Reshaping an antibody against a bacterial HD domain protein

A methionine sits on one helix of a bacterial HD domain-containing protein, offering a flexible, oily side chain to anything that docks there. Around it lies a mixed patch of aromatic, polar and charged residues, the site addressed by the antibody Fv in this design run.

The target sequence: MSSGLSQRFEDALTFTARLHATQTRKGTEIPYIAHLLAVASLVITHGGDQDEAIAGLFHDTIEDQGGRPTWEMIRAQFGERVAAIIDGCTDTDVQLKPPWRERKERYLHHLRAASPSVKLVAAAVCEV

The starting antibody: VH: EVQLVQSGAEVKKPGESLKISCKGSGYSFGIQFISWVRQMPGKGLEWMGFILLDFGIGNYAPSFQGQVTISADKSISTAYLQWSSLKASDTAMYYCARIELKRKSYFMDSWGQGTLVTVSS VL: DIQMTQSPSSLSASVGDRVTITCRASQSISKSLAWYQQKPGKAPKLLIYAASTLQSGVPSRFSGSGSGTDFTLTISSLQPEDFATYYCQQSFTLPFTFGQGTKVEIK

Here is the predicted structure of the unmutated complex.
């Protein structure tokens, strides 16, 4: 019954792990992959589809791992919808943290034109 | 240390097919990108495209899209460049190079020795 | 596509001279620029990446500077082994593109 996620998700896990292989969380020695896995987990548990989960694994790639060429590679391998979600997440400069009321409202102002998928993934990034 | 060894020089006629190879060793953990670069006689360097070795997915420079095929066999750490029908204008030196990513920048830090392809009647 | 224009196309200089090669991008590429050296009959060799970071094993007489559209490669004291053609290359967006090259000849 693993029909909710497919080979595409496995490929994304492998790709993001290799892409961020030497990266750690800011100010720590914790491998960055831990953050990306937490984001994807939250997206899935809150009803995100496979594309949204994959986008969560790549949400920080443009800023951290090669910019537009990396985004183009992800688009080619994982499709336009995944790439669009990542692009939407990259356009925000606002650090997102709970608590919900004040930060959510400010974030929503910055994401006013953002798709529901971008908002879901960005909310998951905020939680972790 | 990354080492790239290319297949030997080729002398071909127009219309013939050709597949040249680039075998790598010494890769570290992470994404393995192999680029192909053309240098026509007396001319500068032209980026043709690249391939992610583990996934077989590549991108082509627009002027090379549909003109060549870039492929890989990850089981033997080898990238390929191939033509279905060579033209005299394909006469050039062809380099493969490993693309590395550091400081948010891509660059070619290890290069093969080159494969000279000569296409003449 | 981002066009890279190098200047000059060639130059002659004496051993010990300070040599400056420039590279201009047709649009901002931030610091996504690399410099390569190519000697006759040999594959290119990486000198500088990220505009100013010296590749391991490259002599310290080589340096790079710039950001945005204008970039410079400097050889502080030219040596006989520096006779070569030099290329810049942008990696800000696909396709990656090279400058046309600068040939450095020793007088």
């Amino acid at each position: 019954m693993s029909s909710g996620l497919s080979q595409r998700f496995e490929d994304a896990l492998t790709f993001t792990a290799r892409l961020h292989a030497t990266q750690t969380r800011k100010g720590t020695e914790i491998p960055y992959i831990a953050h990306l896995l937490a984001v994807a987990s939250l997206v899935i548990t809150h009803g995100g589809d496979q594309d949204e989960a994959i986008a969560g694994l790549f949400h920080d790639t443009i800023e951290d791992q090669g910019g537009r060429p990396t985004w183009e590679m992800i688009r080619a391998q994982f499709g336009e919808r995944v790439a669009a979600i990542i692009d939407g997440c990259t356009d925000t400069d606002v650090q997102l943290k709970p608590p919900w009321r004040e930060r959510k409202e400010r974030y929503l102002h910055h994401l006013r034109a953002a798709s529901p998928s971008v908002k879901l993934v960005a909310a998951a990034v905020c939680e972790v | 240390e990354v080492q790239l060894v290319q297949s030997g020089a080729e002398v071909k006629k127009p219309g013939e097919s050709l597949k040249i190879s680039c075998k790598g060793s010494g890769y570290s953990f992470g994404i393995q990108f192999i680029s192909w670069v053309r240098q026509m006689p007396g001319k500068g360097l032209e980026w043709m495209g690249f391939i992610l070795l583990d996934f077989g997915i590549g991108n082509y420079a627009p002027s090379f899209q549909g003109q060549v095929t870039i492929s890989a066999d990850k089981s033997i750490s080898t990238a390929y460049l191939q033509w279905s029908s060579l033209k005299a204008s394909d006469t050039a030196m062809y380099y493969c190079a490993r693309i590395e990513l550091k400081r948010k920048s891509y660059f070619m830090d290890s290069w093969g020795q080159g494969t000279l392809v000569t296409v003449s009647s | 596509d981002i066009q890279m224009t190098q200047s000059p196309s060639s130059l002659s200089a004496s051993v010990g001279d300070r040599v400056t090669i420039t590279c201009r991008a047709s649009q901002s590429i931030s610091k996504s620029l690399a410099w390569y050296q190519q000697k006759p009959g040999k594959a290119p060799k990486l000198l500088i990446y990220a505009a100013s970071t010296l590749q391991s094993g490259v002599p310290s007489r080589f340096s790079g500077s710039g950001s945005g559209t204008d970039f410079t490669l400097t050889i502080s004291s030219l040596q006989p082994e520096d006779f070569a053609t030099y290329y810049c290359q942008q990696s800000f967006t696909l396709p990656f593109t090279f400058g046309q090259g600068t040939k450095v000849e020793i007088k």

Nothing was measured in a lab: both the structures and the effect of each mutation came from computational prediction. Residues are numbered sequentially along each chain, not by an antibody convention. Each variant was compared with its parent, the best design up to that point.

In the starting model, heavy-chain F33, F50, L52 and Y106 surrounded that methionine, target M73. The first two heavy-chain binding loops, CDR-H1 and CDR-H2, also covered the helix bearing target F15 and R18, while light-chain L94 and F96 rested on target P69.

With heavy-chain F29D/N59S/Y106I, the antibody was predicted to bind worse. In the parent, F29 had lain against target R18 and A21, and N59 had grazed target E72. Y106, in CDR-H3, had covered target G66, P69 and M73 while hydrogen bonding to T70. The variant could not be placed reliably, so its contacts were unknown. Isoleucine lacks both the ring and the hydroxyl of tyrosine, making that mutation a reasonable suspect, though it was not tested alone.

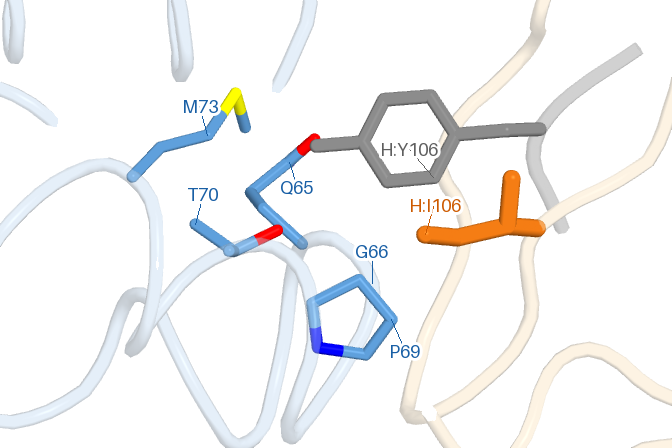
Heavy-chain Y106I near target G66, P69, T70 and M73, with the old side chain in gray, the new one in orange and target residues in blue. In every panel, a dashed line is a polar contact in that particular model; the text goes by what most predictions agree on, which may be fewer bonds.

Heavy-chain G30T with light-chain F92Y seemed neutral for predicted binding. Glycine 30 had brushed target R18, and threonine only skimmed R18 and A21. At light-chain 92, either ring sat at the fringe of target R68 and P69. Both positions probably lay too far out for these modest additions to matter, and the parent stayed.

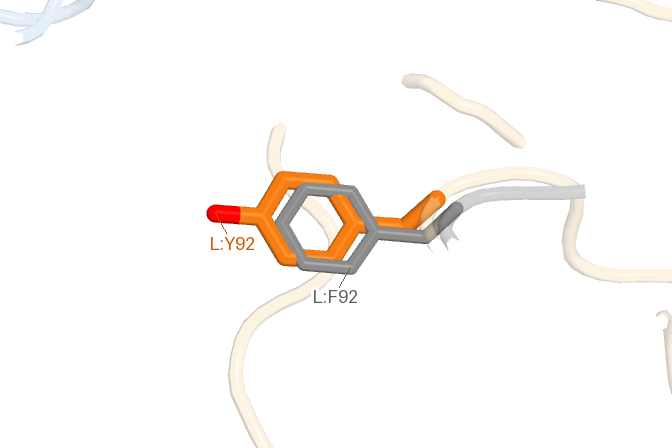
Light-chain F92Y, with no target residue close enough to draw.

Heavy-chain G30D/F33I/D54L improved predicted binding and became the parent. D54, in CDR-H2, had formed a salt bridge with target R18, whereas leucine settled against target T14 and F15. I33 kept the contact that phenylalanine had made with target M73, and D30 found no steady partner where glycine had grazed target R18. Elsewhere, heavy-chain F55 reached target F78, and heavy-chain L101 left target Q65 and G66 for L19. Burying more nonpolar surface may have outweighed the lost salt bridge, but no single mutation could claim the gain.

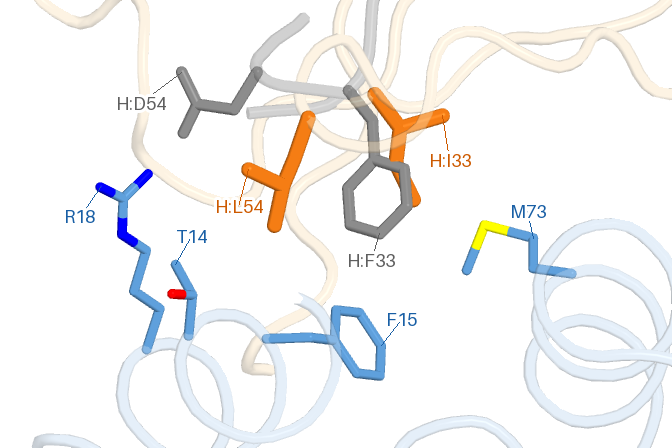
Heavy-chain D54L and F33I with target T14, F15, R18 and M73.

What heavy-chain I57T did to predicted binding was improve it, and it too was carried forward. Isoleucine had simply leaned on target Q77. Threonine kept that contact, added a hydrogen bond to Q77 and touched target A76, although heavy-chain Y106 lost contact with target G66. Threonine is branched like isoleucine but carries a hydroxyl, which likely made it a better neighbor for a glutamine amide.

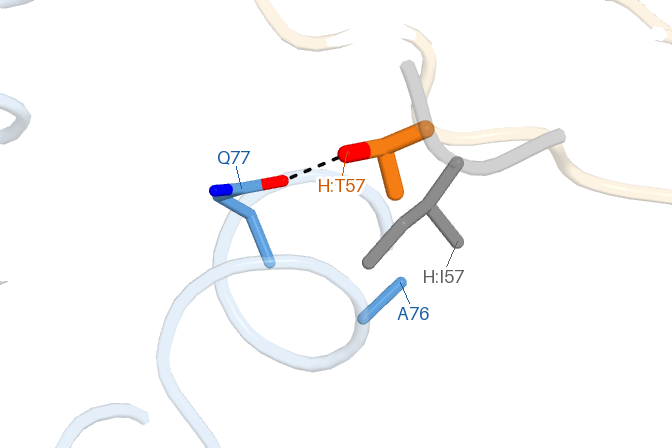
Heavy-chain I57T with target A76 and Q77.

When heavy-chain F55L was made, the antibody was expected to bind worse. Leucine touched the same target residues as phenylalanine, namely D11, F15, Q77 and F78, and heavy-chain Y106 even gained packing against target T70. The contacts alone did not explain the drop. Perhaps a broad, flat ring fitted beside the target's phenylalanines better than a smaller aliphatic group could.

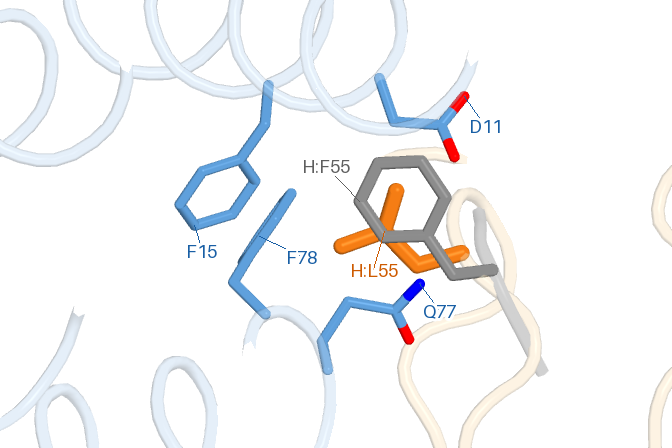
Heavy-chain F55L with target D11, F15, Q77 and F78.

Heavy-chain I31L looked neutral in the prediction and was not kept. Both isomers lay against target F15, R18 and L19, and heavy-chain Y106 again picked up packing on target T70. This CDR-H1 position apparently cared little where the side chain branched.

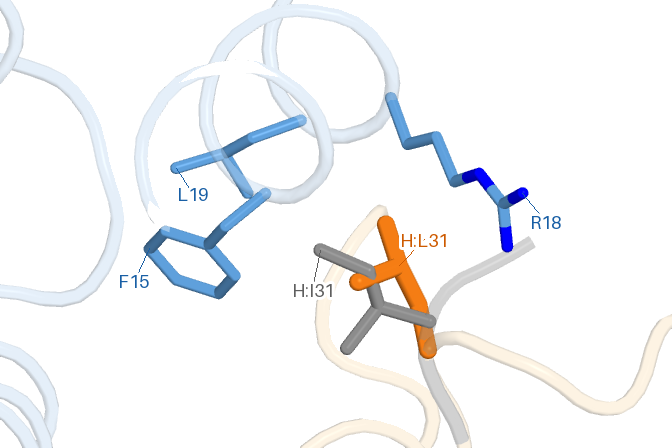
Heavy-chain I31L with target F15, R18 and L19.

With light-chain F92L/F96I in place, modelled binding was weaker. F96, in CDR-L3, had rested on target P69, but isoleucine made no lasting contact. F92 had skimmed target R68 and P69, and leucine skimmed only R68. The pose also shifted: light-chain L94 came off target P69, and heavy-chain Y106 lost its hydrogen bond to target T70. Heavy-chain L101 moved onto both of those residues, bonding to T70 through its backbone. Aromatic rings stack well on proline, so removing them may have loosened this end of the interface.

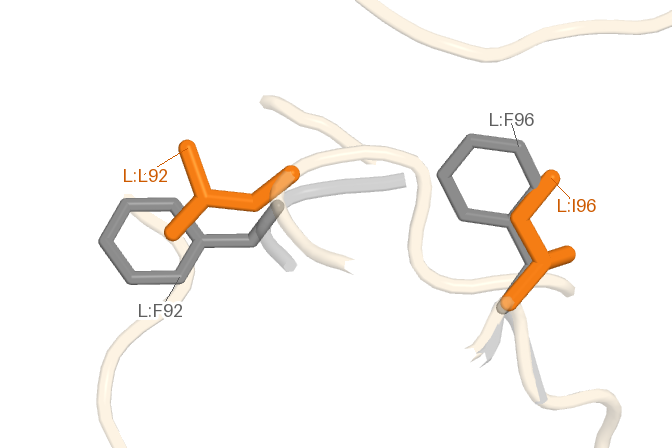
Light-chain F92L/F96I, with the old binder laid onto the new pose and no target residue close enough to draw.

Heavy-chain K102R did essentially nothing to predicted binding. The CDR-H3 lysine had only brushed target R18 and A21, while arginine lay against target L19, and heavy-chain Y106 regained target G66. The charge was unchanged and the added contacts brought no clear benefit, so lysine stayed.

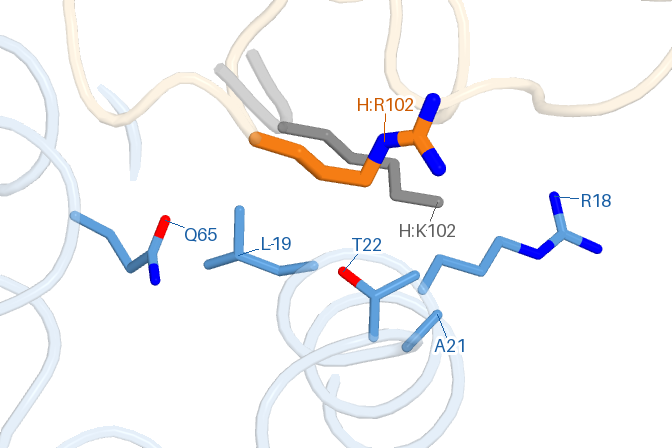
Heavy-chain K102R with target R18, L19, A21, T22 and Q65.

Given heavy-chain L52I and light-chain T93M, the antibody was predicted to bind worse. L52 had spanned target F15 and M73, but isoleucine reached only F15, and heavy-chain T57 slipped off target A76. The new methionine lay along target R68, where threonine had merely grazed R68 and P69. Branching closer to the backbone at position 52 may have disturbed CDR-H2 packing, though the light-chain mutation could also have contributed.

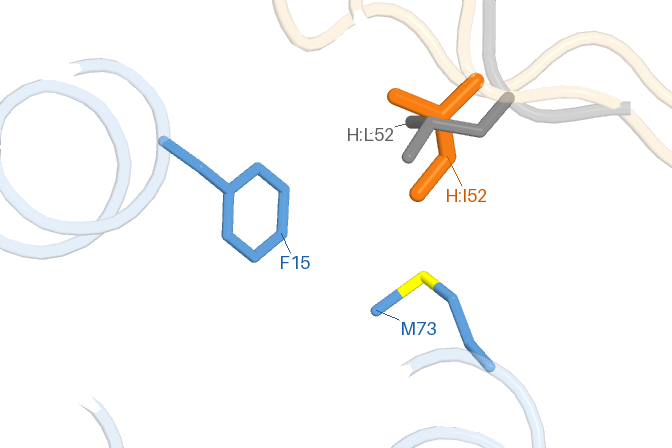
Heavy-chain L52I with target F15 and M73.

Heavy-chain F29D/N59L helped predicted binding and became the parent. N59 had hovered at the edge of target E72, M73 and A76, and leucine made fuller contact with E72 and M73. F29 by now only grazed target R18, and aspartate had no steady contact. Heavy-chain I31 also lost target F15. Extra nonpolar cover for the methionine was an appealing explanation, but the mutations were not separated. F29D had earlier appeared in a weaker variant, a reminder that a combination's result need not apply to each member.

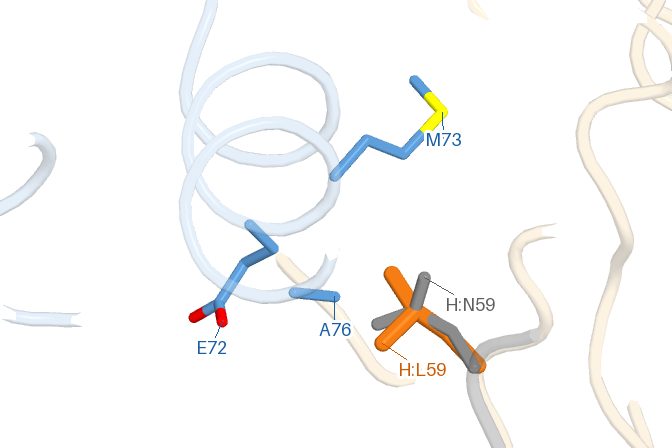
Heavy-chain N59L with target E72, M73 and A76.

With heavy-chain I31Y/K102D/K104L in place, computed binding fell. Tyrosine kept isoleucine's contact with target R18 and added F15, while D102 lost lysine's faint touch on target R18 and L19. K104 had skimmed target Q23, whereas leucine met target D64 and formed a backbone-to-backbone hydrogen bond with G66. Light-chain F92 and T93 also gained target R68. However, heavy-chain L54 came away from target T14 and F15, and target R18 traded its salt bridge with heavy-chain D30, present in this parent, for one with D29. The new contacts may not have repaid the displaced ones.

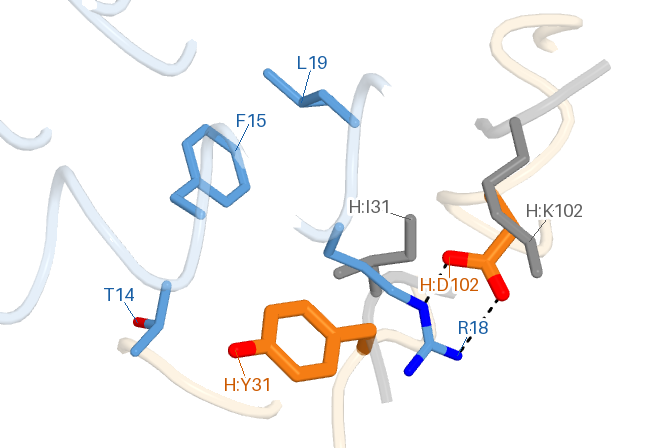
Heavy-chain I31Y and K102D with target T14, F15, R18 and L19.

What heavy-chain F55Y/Y106E with light-chain F92L did to predicted binding was reduce it sharply. No dependable pose emerged. In the parent, F55 had nestled among target D11, F15, Q77 and F78, Y106 had covered target P69 and hydrogen bonded to T70, and F92 had only skirted the target around D64 to P69. Replacing a packed ring with charged glutamate was probably costly, and a hydroxyl at 55 might have suited its partly oily surroundings poorly, but the blame could not be divided.

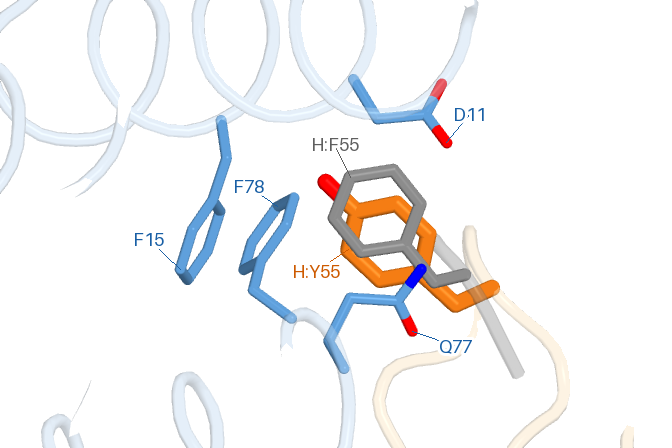
Heavy-chain F55Y, laid onto the earlier design's pose, with target D11, F15, Q77 and F78.

With heavy-chain D30T and light-chain S32K, the antibody was expected to bind about equally well, and the parent stayed. Threonine gave up the salt bridge and only brushed target R18. Lysine lost serine's hydrogen bond to the backbone of target Q65 and grazed G66. In the heavy chain, D29 gained a backbone hydrogen bond to target R18, K104 met target D64, and I31 regained target F15 as L54 lost it. Either these shifts compensated or the original polar contacts were worth little.

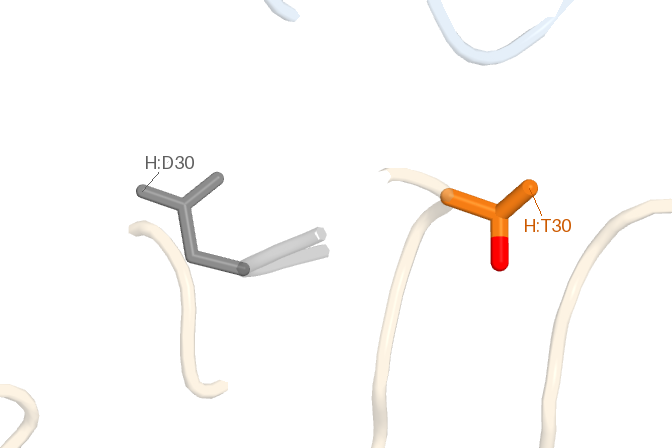
Heavy-chain D30T, with the old binder laid onto the new pose and no target residue close enough to draw.

Heavy-chain D30W/I31Y/Y106W hurt modelled binding. W30 lost the salt bridge and scarcely reached target R18, while Y31 lay against R18 as isoleucine had. W106 preserved tyrosine's contacts, including the hydrogen bond to target T70, and added target G66 and M73. As in the other I31Y variant, heavy-chain L54 left target T14 and F15, suggesting that bulk in CDR-H1 may have pushed the neighboring loop off the helix.

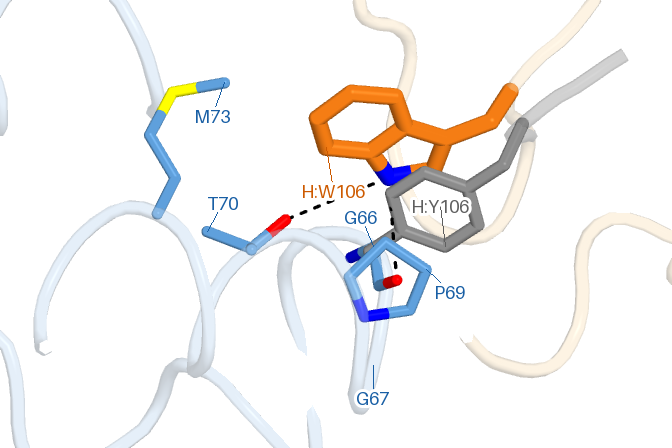
Heavy-chain Y106W with target G66, G67, P69, T70 and M73.

The best design overall carried heavy-chain F29D/G30D/F33I/D54L/I57T/N59L and an unchanged light chain. It was predicted to bind far better than the start, with moderate confidence in the modelled interface.

Its sequence: VH: EVQLVQSGAEVKKPGESLKISCKGSGYSDDIQIISWVRQMPGKGLEWMGFILLLFGTGLYAPSFQGQVTISADKSISTAYLQWSSLKASDTAMYYCARIELKRKSYFMDSWGQGTLVTVSS VL: DIQMTQSPSSLSASVGDRVTITCRASQSISKSLAWYQQKPGKAPKLLIYAASTLQSGVPSRFSGSGSGTDFTLTISSLQPEDFATYYCQQSFTLPFTFGQGTKVEIK

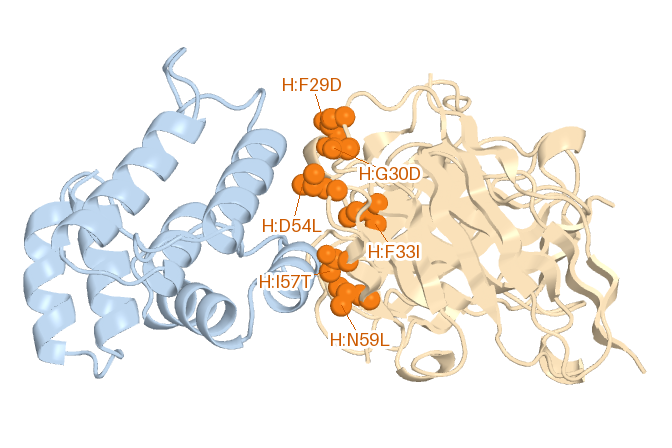
The whole final complex, with the target in pale blue, the binder in pale orange and side chains that differ from the start as orange spheres.

Against this target, the predictions favored a close-fitting nonpolar surface over target F15 and M73, supplied by heavy-chain I33, F50, L52, L54, L59 and L101. The clearest preferences came from single mutations: phenylalanine over leucine at heavy-chain 55, beside target F15 and F78, and hydrogen-bonding threonine over isoleucine at heavy-chain 57, facing target Q77. Less directly, they favored keeping the rings of heavy-chain Y106 and light-chain F96 on target P69, along with the tyrosine's bond to target T70. Salt bridges to target R18 looked dispensable. The changes to avoid, each seen only in combination, were replacing those rings, altering the branching at heavy-chain 52, and putting a bulky aromatic at heavy-chain 31.